Scientist: The target is the FDX-ACB domain of the Bacillus cereus phenylalanine-tRNA ligase beta subunit: PRFPSMTRDMAVVVTKETKAGEMKQVIAEAGGELLKDVTLFDLYEGEKMEEGKKSLAFSMTYFDAERTLTDEEVTEAHNRVLTTVEEKFGAELR

The starting design is an 89-residue minibinder: QAAARYGVEPDPRVLRLLLRAFERMYRRPPTPEEQEVVDAAAYFLGLRRGVGLSAREARAAAREGYPDVPERDVKNLLETYIEVYEEEQ

Structure prediction before any mutation:
Amino acid sequence: PRFPSMTRDMAVVVTKETKAGEMKQVIAEAGGELLKDVTLFDLYEGEKMEEGKKSLAFSMTYFDAERTLTDEEVTEAHNRVLTTVEEKFGAELR
Amino acid sequence: QAAARYGVEPDPRVLRLLLRAFERMYRRPPTPEEQEVVDAAAYFLGLRRGVGLSAREARAAAREGYPDVPERDVKNLLETYIEVYEEEQ
């Protein structure tokens, strides 16, 4: 991109039945116009997890084609993502 | 004195699945330069799964260990790796 981007990660614990693809779509919608990329880069179901749970980690990249974003507006968009994921999936932030 | 952060040896199964993911994305094996992306992803996974670091800690260590490897490439490979891994379950 022509202007600097900001990347924020989100790691959550969810039930094993939670579909990562649905979560990815909800994240994209909640982040709005500033959120340009959502990547699931980690899925952990190992023995260290609570029974019936898994850990997902997403990377969100925020930028605009015509300007540099402020930290505050990225934080607001990212907080909207965090809140939405908690509400819709019962996700526990880590 | 060189600082040794973590002594993690790549799991052969993880390497095989990462190479399968790479070939799914690009329809060819990696070049020597691209092998560094595979190695960075393998290191991240070893820290995550073997050592038990959090996702944040493992990412930070992988960035330090492979500073010339673009994070976007590693993340994209990891995303495809997850798809390949899920298909084998």

Where do they meet?

Colleague: Mostly on the target's strands. Binder F44, R59, K75, L78 and I82 gather around target F41. Nearby, binder R48, R59 and E79 form salt bridges with target D42, D9 and K24, respectively. These structures and every effect on binding come from computation, not measurement.

Scientist: What happens with F44N and R48Y in the binder?

Colleague: The pair is predicted to weaken binding greatly. Binder F44 originally rests against target F41 and D42, while R48 pairs with target D42, touches Y44 and hydrogen-bonds to S55. The variant cannot be placed reliably, so its new contacts are unknown.

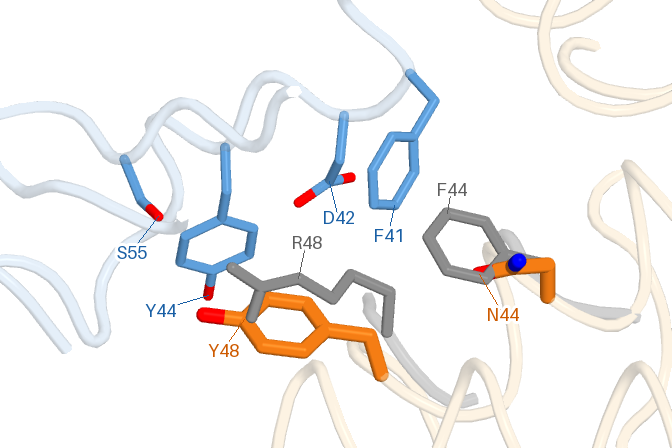
Binder edits R48Y and F44N are overlaid on the earlier pose, with old side chains gray, new ones orange and target F41, D42, Y44 and S55 blue. Here and below, any dashes link polar atoms that lie close in one sampled model; the discussion ignores those that don't recur across predictions.

Scientist: How about R48Q with E79K?

Colleague: That is a far poorer predicted binder, with no dependable pose. Glutamine removes the charge facing target D42, and lysine puts a positive charge where glutamate paired with target K24. Either could be responsible.

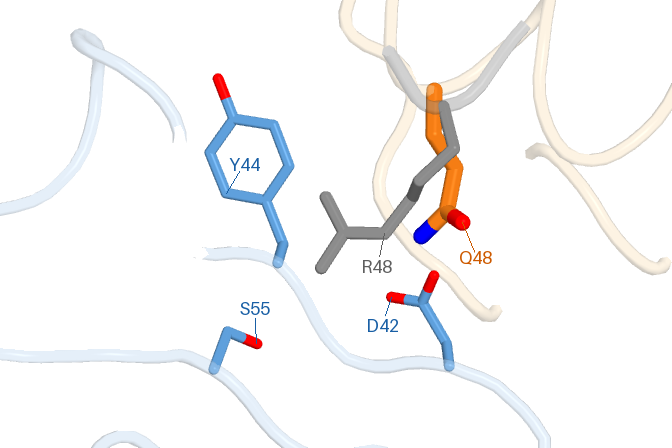
Binder R48Q is overlaid on the earlier pose beside target D42, Y44 and S55.

Scientist: And K75Y alone?

Colleague: The modelled interface deteriorates sharply. Tyrosine still touches target F41 and S59, but lysine's hydrogen bond to that serine disappears, and binder R59 loses contact with target F41. The bulky ring may disturb the neighbouring side chains.

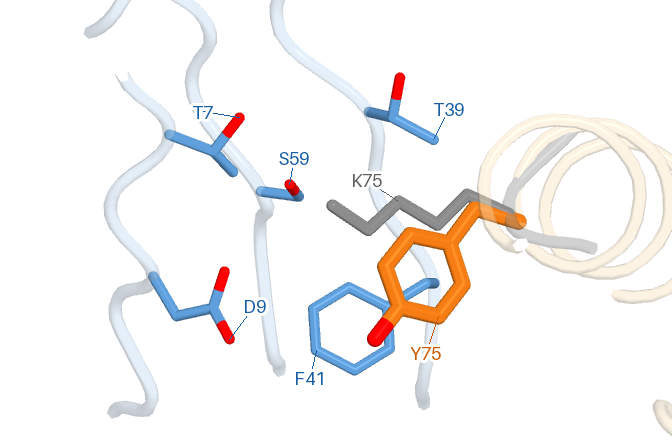
Binder K75Y appears with target T7, D9, T39, F41 and S59.

Scientist: What do L78I and E79L do together?

Colleague: Predicted binding becomes much weaker, and the binder's placement is uncertain. In the incumbent, still the starting design, L78 touches target F41. Binder E79 lies against target T39 and L40, bonding to the L40 backbone as well as K24. Leucine cannot make those polar interactions, though the isoleucine may also contribute.

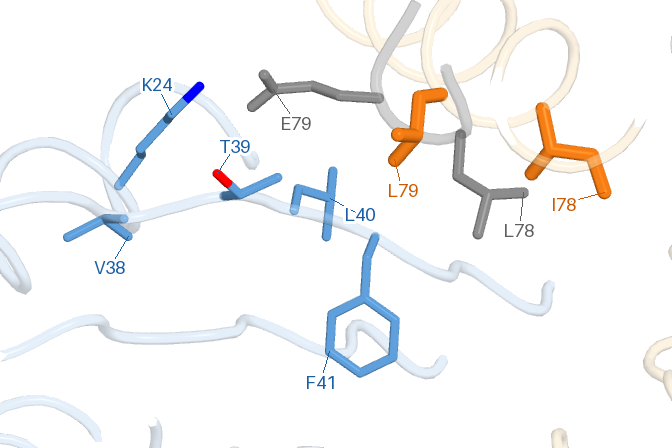
Binder E79L and L78I are shown near target K24, T39, L40 and F41.

Scientist: Suppose the edits are G52W and E79T?

Colleague: They give a much poorer predicted binder without a trustworthy pose. Binder G52, in a loop, only grazes target K48, and tryptophan might strain that loop. Threonine is uncharged and probably too short to replace glutamate opposite target K24.

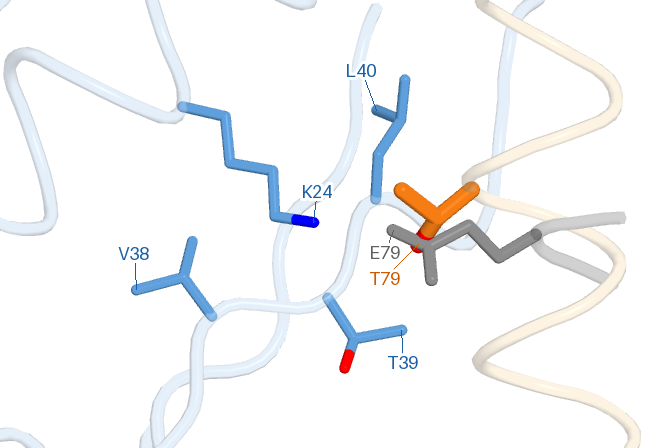
Binder E79T is drawn with target K24, V38, T39 and L40.

Scientist: What about R48T plus E86F?

Colleague: The modelled interface deteriorates badly, leaving no reliable arrangement to inspect. E86F removes a negative charge near target E45, which might ease repulsion, but R48T gives up the salt bridge to target D42. Their separate effects are unknown.

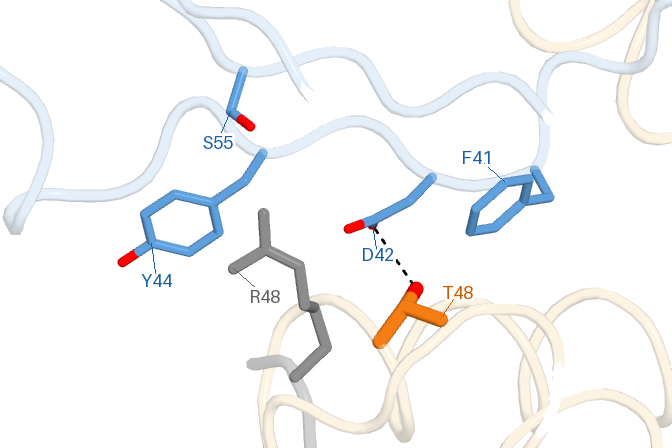
Binder R48T is seen beside target F41, D42, Y44 and S55.

Scientist: How does F44H with E79Y fare?

Colleague: Binding is expected to weaken severely, and the pose is unresolved. Histidine offers target F41 a smaller, more polar ring, while tyrosine lacks the charge that complements target K24. Both losses could matter.

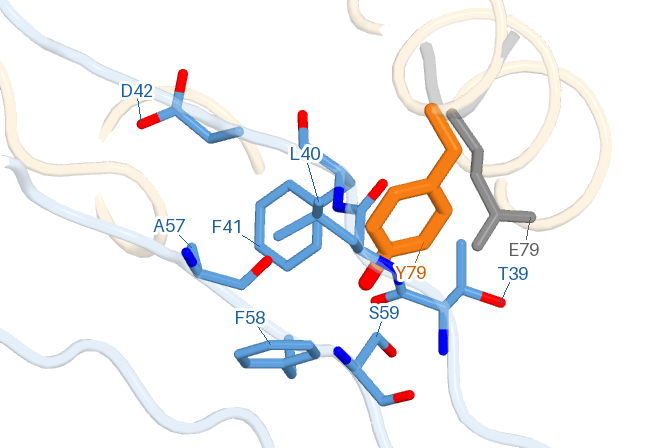
Binder E79Y is overlaid on the earlier pose, with target residues including T39, L40 and F41.

Scientist: What comes of R56Q and K75L?

Colleague: The modelled interface improves, and this variant becomes the incumbent. Binder R56 had no steady contact, whereas Q56 lightly brushes target D9, A11 and R94. Leucine keeps the contact with target F41, and the hydrogen bond to target S59 now comes from binder R59. Binder E86 also gains contact with target L43. Leucine may suit the aromatic surface, and glutamine may reduce repulsion near target R94, but neither edit can be credited alone.

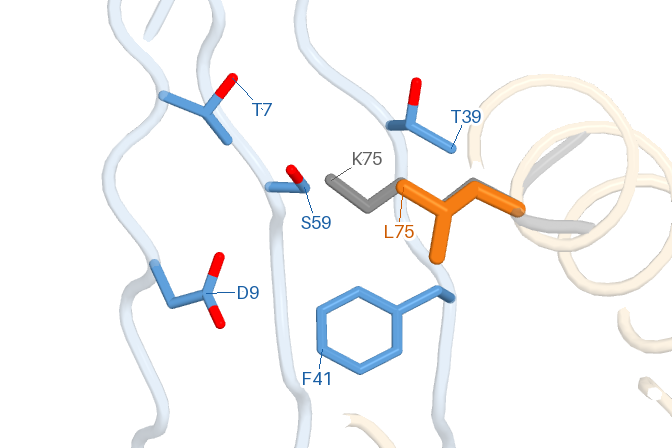
Binder K75L appears among target T7, D9, T39, F41 and S59.

Scientist: And E71D on that background?

Colleague: It is predicted to strengthen binding, so it joins the incumbent. Neither side chain touches the target steadily. Elsewhere, binder Q56 gains a hydrogen bond to the backbone of target R94, binder R59 settles against target D9, and binder L75 reaches target S59, while binder E86 leaves target L43. The effect may be indirect; contacts at position 71 do not explain it.

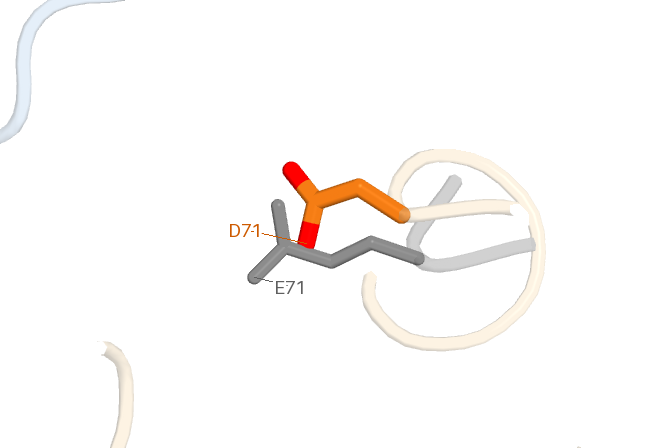
Binder E71D is shown with no target residue close enough to draw.

Scientist: What does R48Y do by itself?

Colleague: It makes a far poorer predicted binder. Tyrosine lies against target F41, D42 and A57, but gives up arginine's salt bridge to D42 and contact with Y44. Binder A55 gains contact with target F41, yet binder F44 leaves target D42, and binder Q56 and R72 lose hydrogen bonds to target R94 and T61. New packing apparently cannot replace the charge pairing.

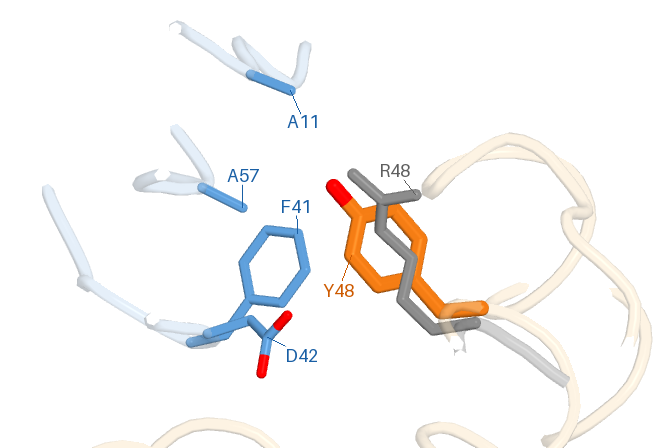
Binder R48Y is shown near target A11, F41, D42 and A57, with the old binder overlaid on the new pose.

Scientist: How about F44K with L78I?

Colleague: Predicted binding weakens greatly. Lysine trades phenylalanine's packing for a salt bridge to target D42 and a hydrogen bond to the backbone of target F41, which binder I78 still touches. Binder A55 and Y85 gain contacts, but binder R49 loses its bonds to target D42 and L43, as does binder Q56 to target R94. Lysine may be competing with binder R49 for the same acid.

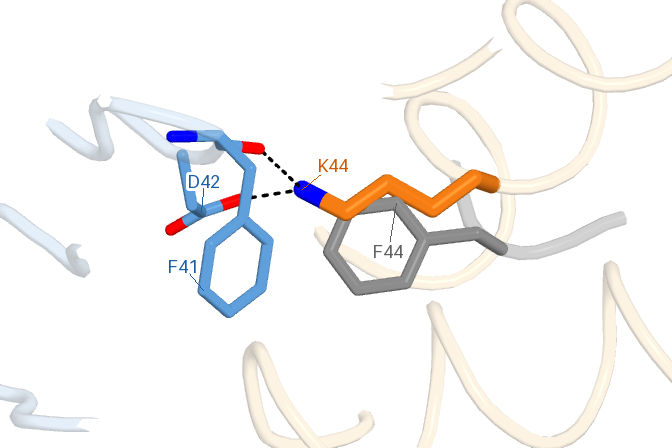
Binder F44K is drawn beside target F41 and D42.

Scientist: What happens with Q56W and L75W?

Colleague: The modelled interface deteriorates steeply, and no convincing pose emerges. Tryptophans replace both the glutamine bonded to target R94 and the leucine against target F41 and S59. Crowding is plausible at either site.

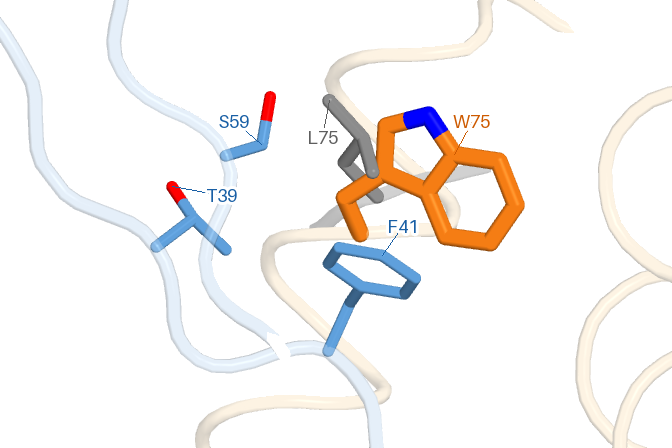
Binder L75W appears with target T39, F41 and S59.

Scientist: And L75M?

Colleague: It is predicted to weaken binding by a large margin. Methionine retains contact with target F41 but loses S59. That modest difference hardly explains so large an effect, though it suggests leucine's branched shape matters beyond its hydrophobicity.

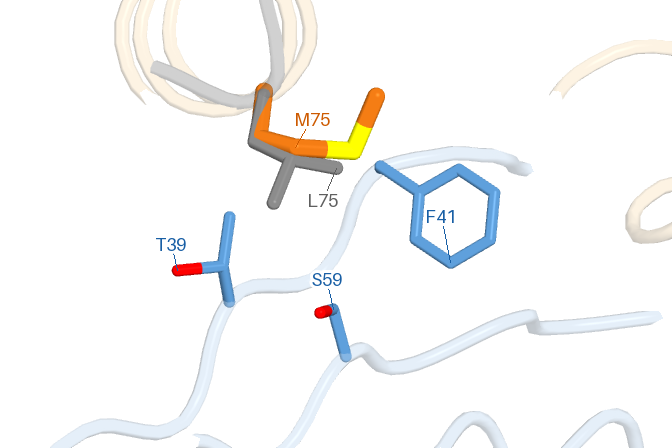
Binder L75M is shown near target T39, F41 and S59.

Scientist: What about F44R together with L75Q?

Colleague: This variant is a much poorer predicted binder, and its position on the target is uncertain. Both edits put polar side chains where nonpolar ones met target F41, presumably leaving that ring less well covered.

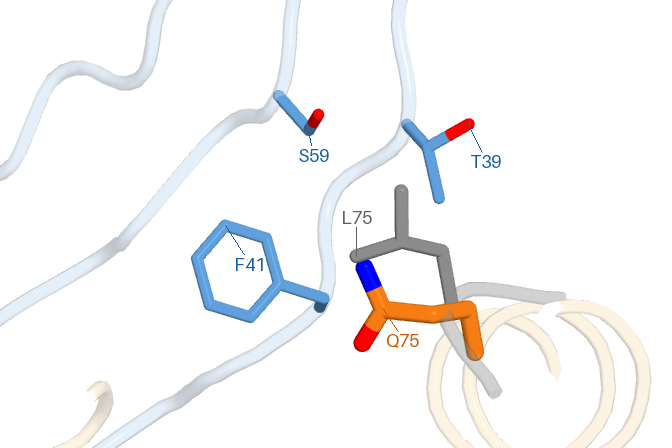
Binder L75Q is seen alongside target T39, F41 and S59.

Scientist: How does F44D fare?

Colleague: Computed binding weakens drastically, with no reliable pose. Aspartate removes the ring that met target F41 and would bring a negative charge near target D42. Lost packing and repulsion are both plausible causes.

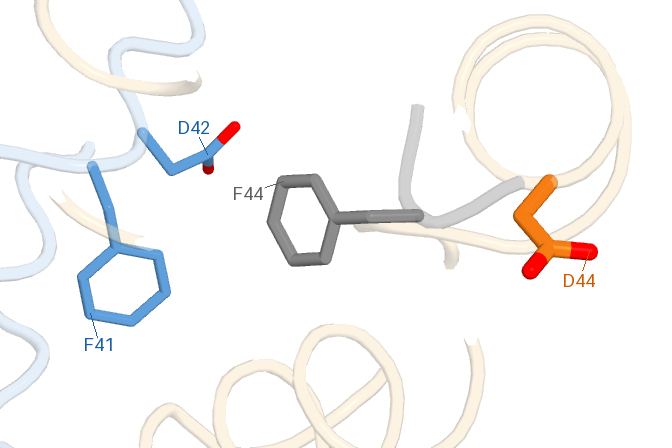
Binder F44D is overlaid on the earlier pose beside target F41 and D42.

Scientist: What do F44W and N76Y give?

Colleague: The modelled interface deteriorates greatly. Tryptophan still touches target F41 and D42. Where binder N76 only skimmed target T39, tyrosine lies against T39 and D37 and hydrogen-bonds to the latter. However, binder R49 loses its salt bridge to target D42, binder Q56 its bond to target R94, and binder L75 its contact with target S59. The larger rings may shift the overall fit.

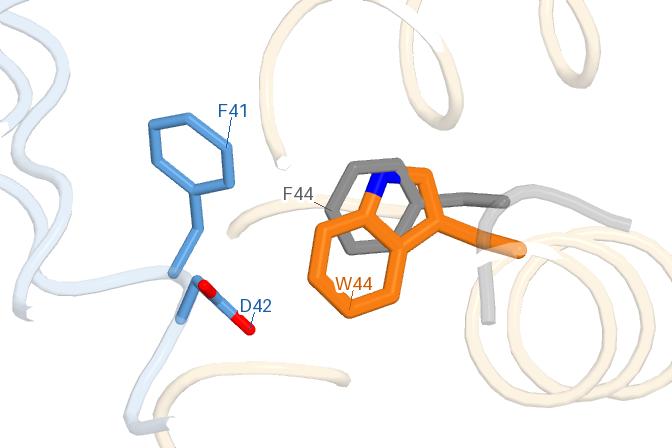
Binder F44W is drawn with target F41 and D42.

Scientist: Which design is best overall?

Colleague: The incumbent carrying R56Q, E71D and K75L is a far better predicted binder than the start, with a confidently modelled interface. Its sequence is: QAAARYGVEPDPRVLRLLLRAFERMYRRPPTPEEQEVVDAAAYFLGLRRGVGLSAQEARAAAREGYPDVPDRDVLNLLETYIEVYEEEQ

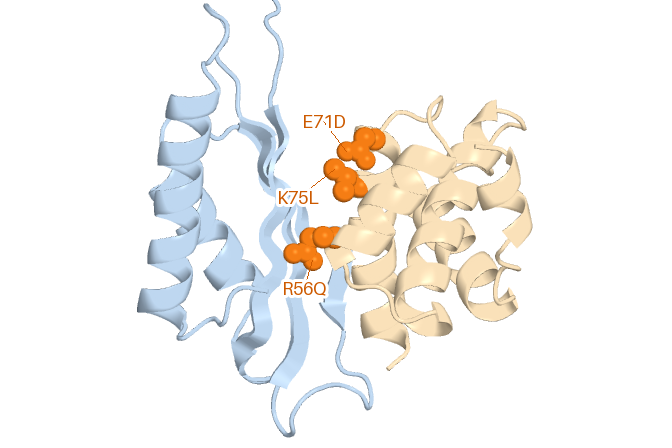
The whole final complex shows the target in pale blue, the binder in pale orange and side chains that differ from the start as orange spheres.

Scientist: So what does this target want from a binder?

Colleague: The predictions favor a closely fitted nonpolar cluster around target F41, made from binder F44, L75, L78 and I82. Shape appears to matter: at binder position 75, methionine falls well short of leucine, and tyrosine well short of lysine.

Around that cluster they favor complementary charges, with binder R48 and R49 facing target D42, binder R59 facing target D9, binder R72 facing target D37, and binder E79 facing target K24. Neutral binder Q56 bonds to the backbone of target R94, and aspartate is preferred to glutamate at binder position 71 despite making no steady contact.

They argue against replacing binder F44 with polar side chains, removing the charge of R48 or E79, or adding bulky rings around the cluster, although the evidence on E79 comes only from paired edits. New contacts do not appear to pay when the established salt bridges are lost with them.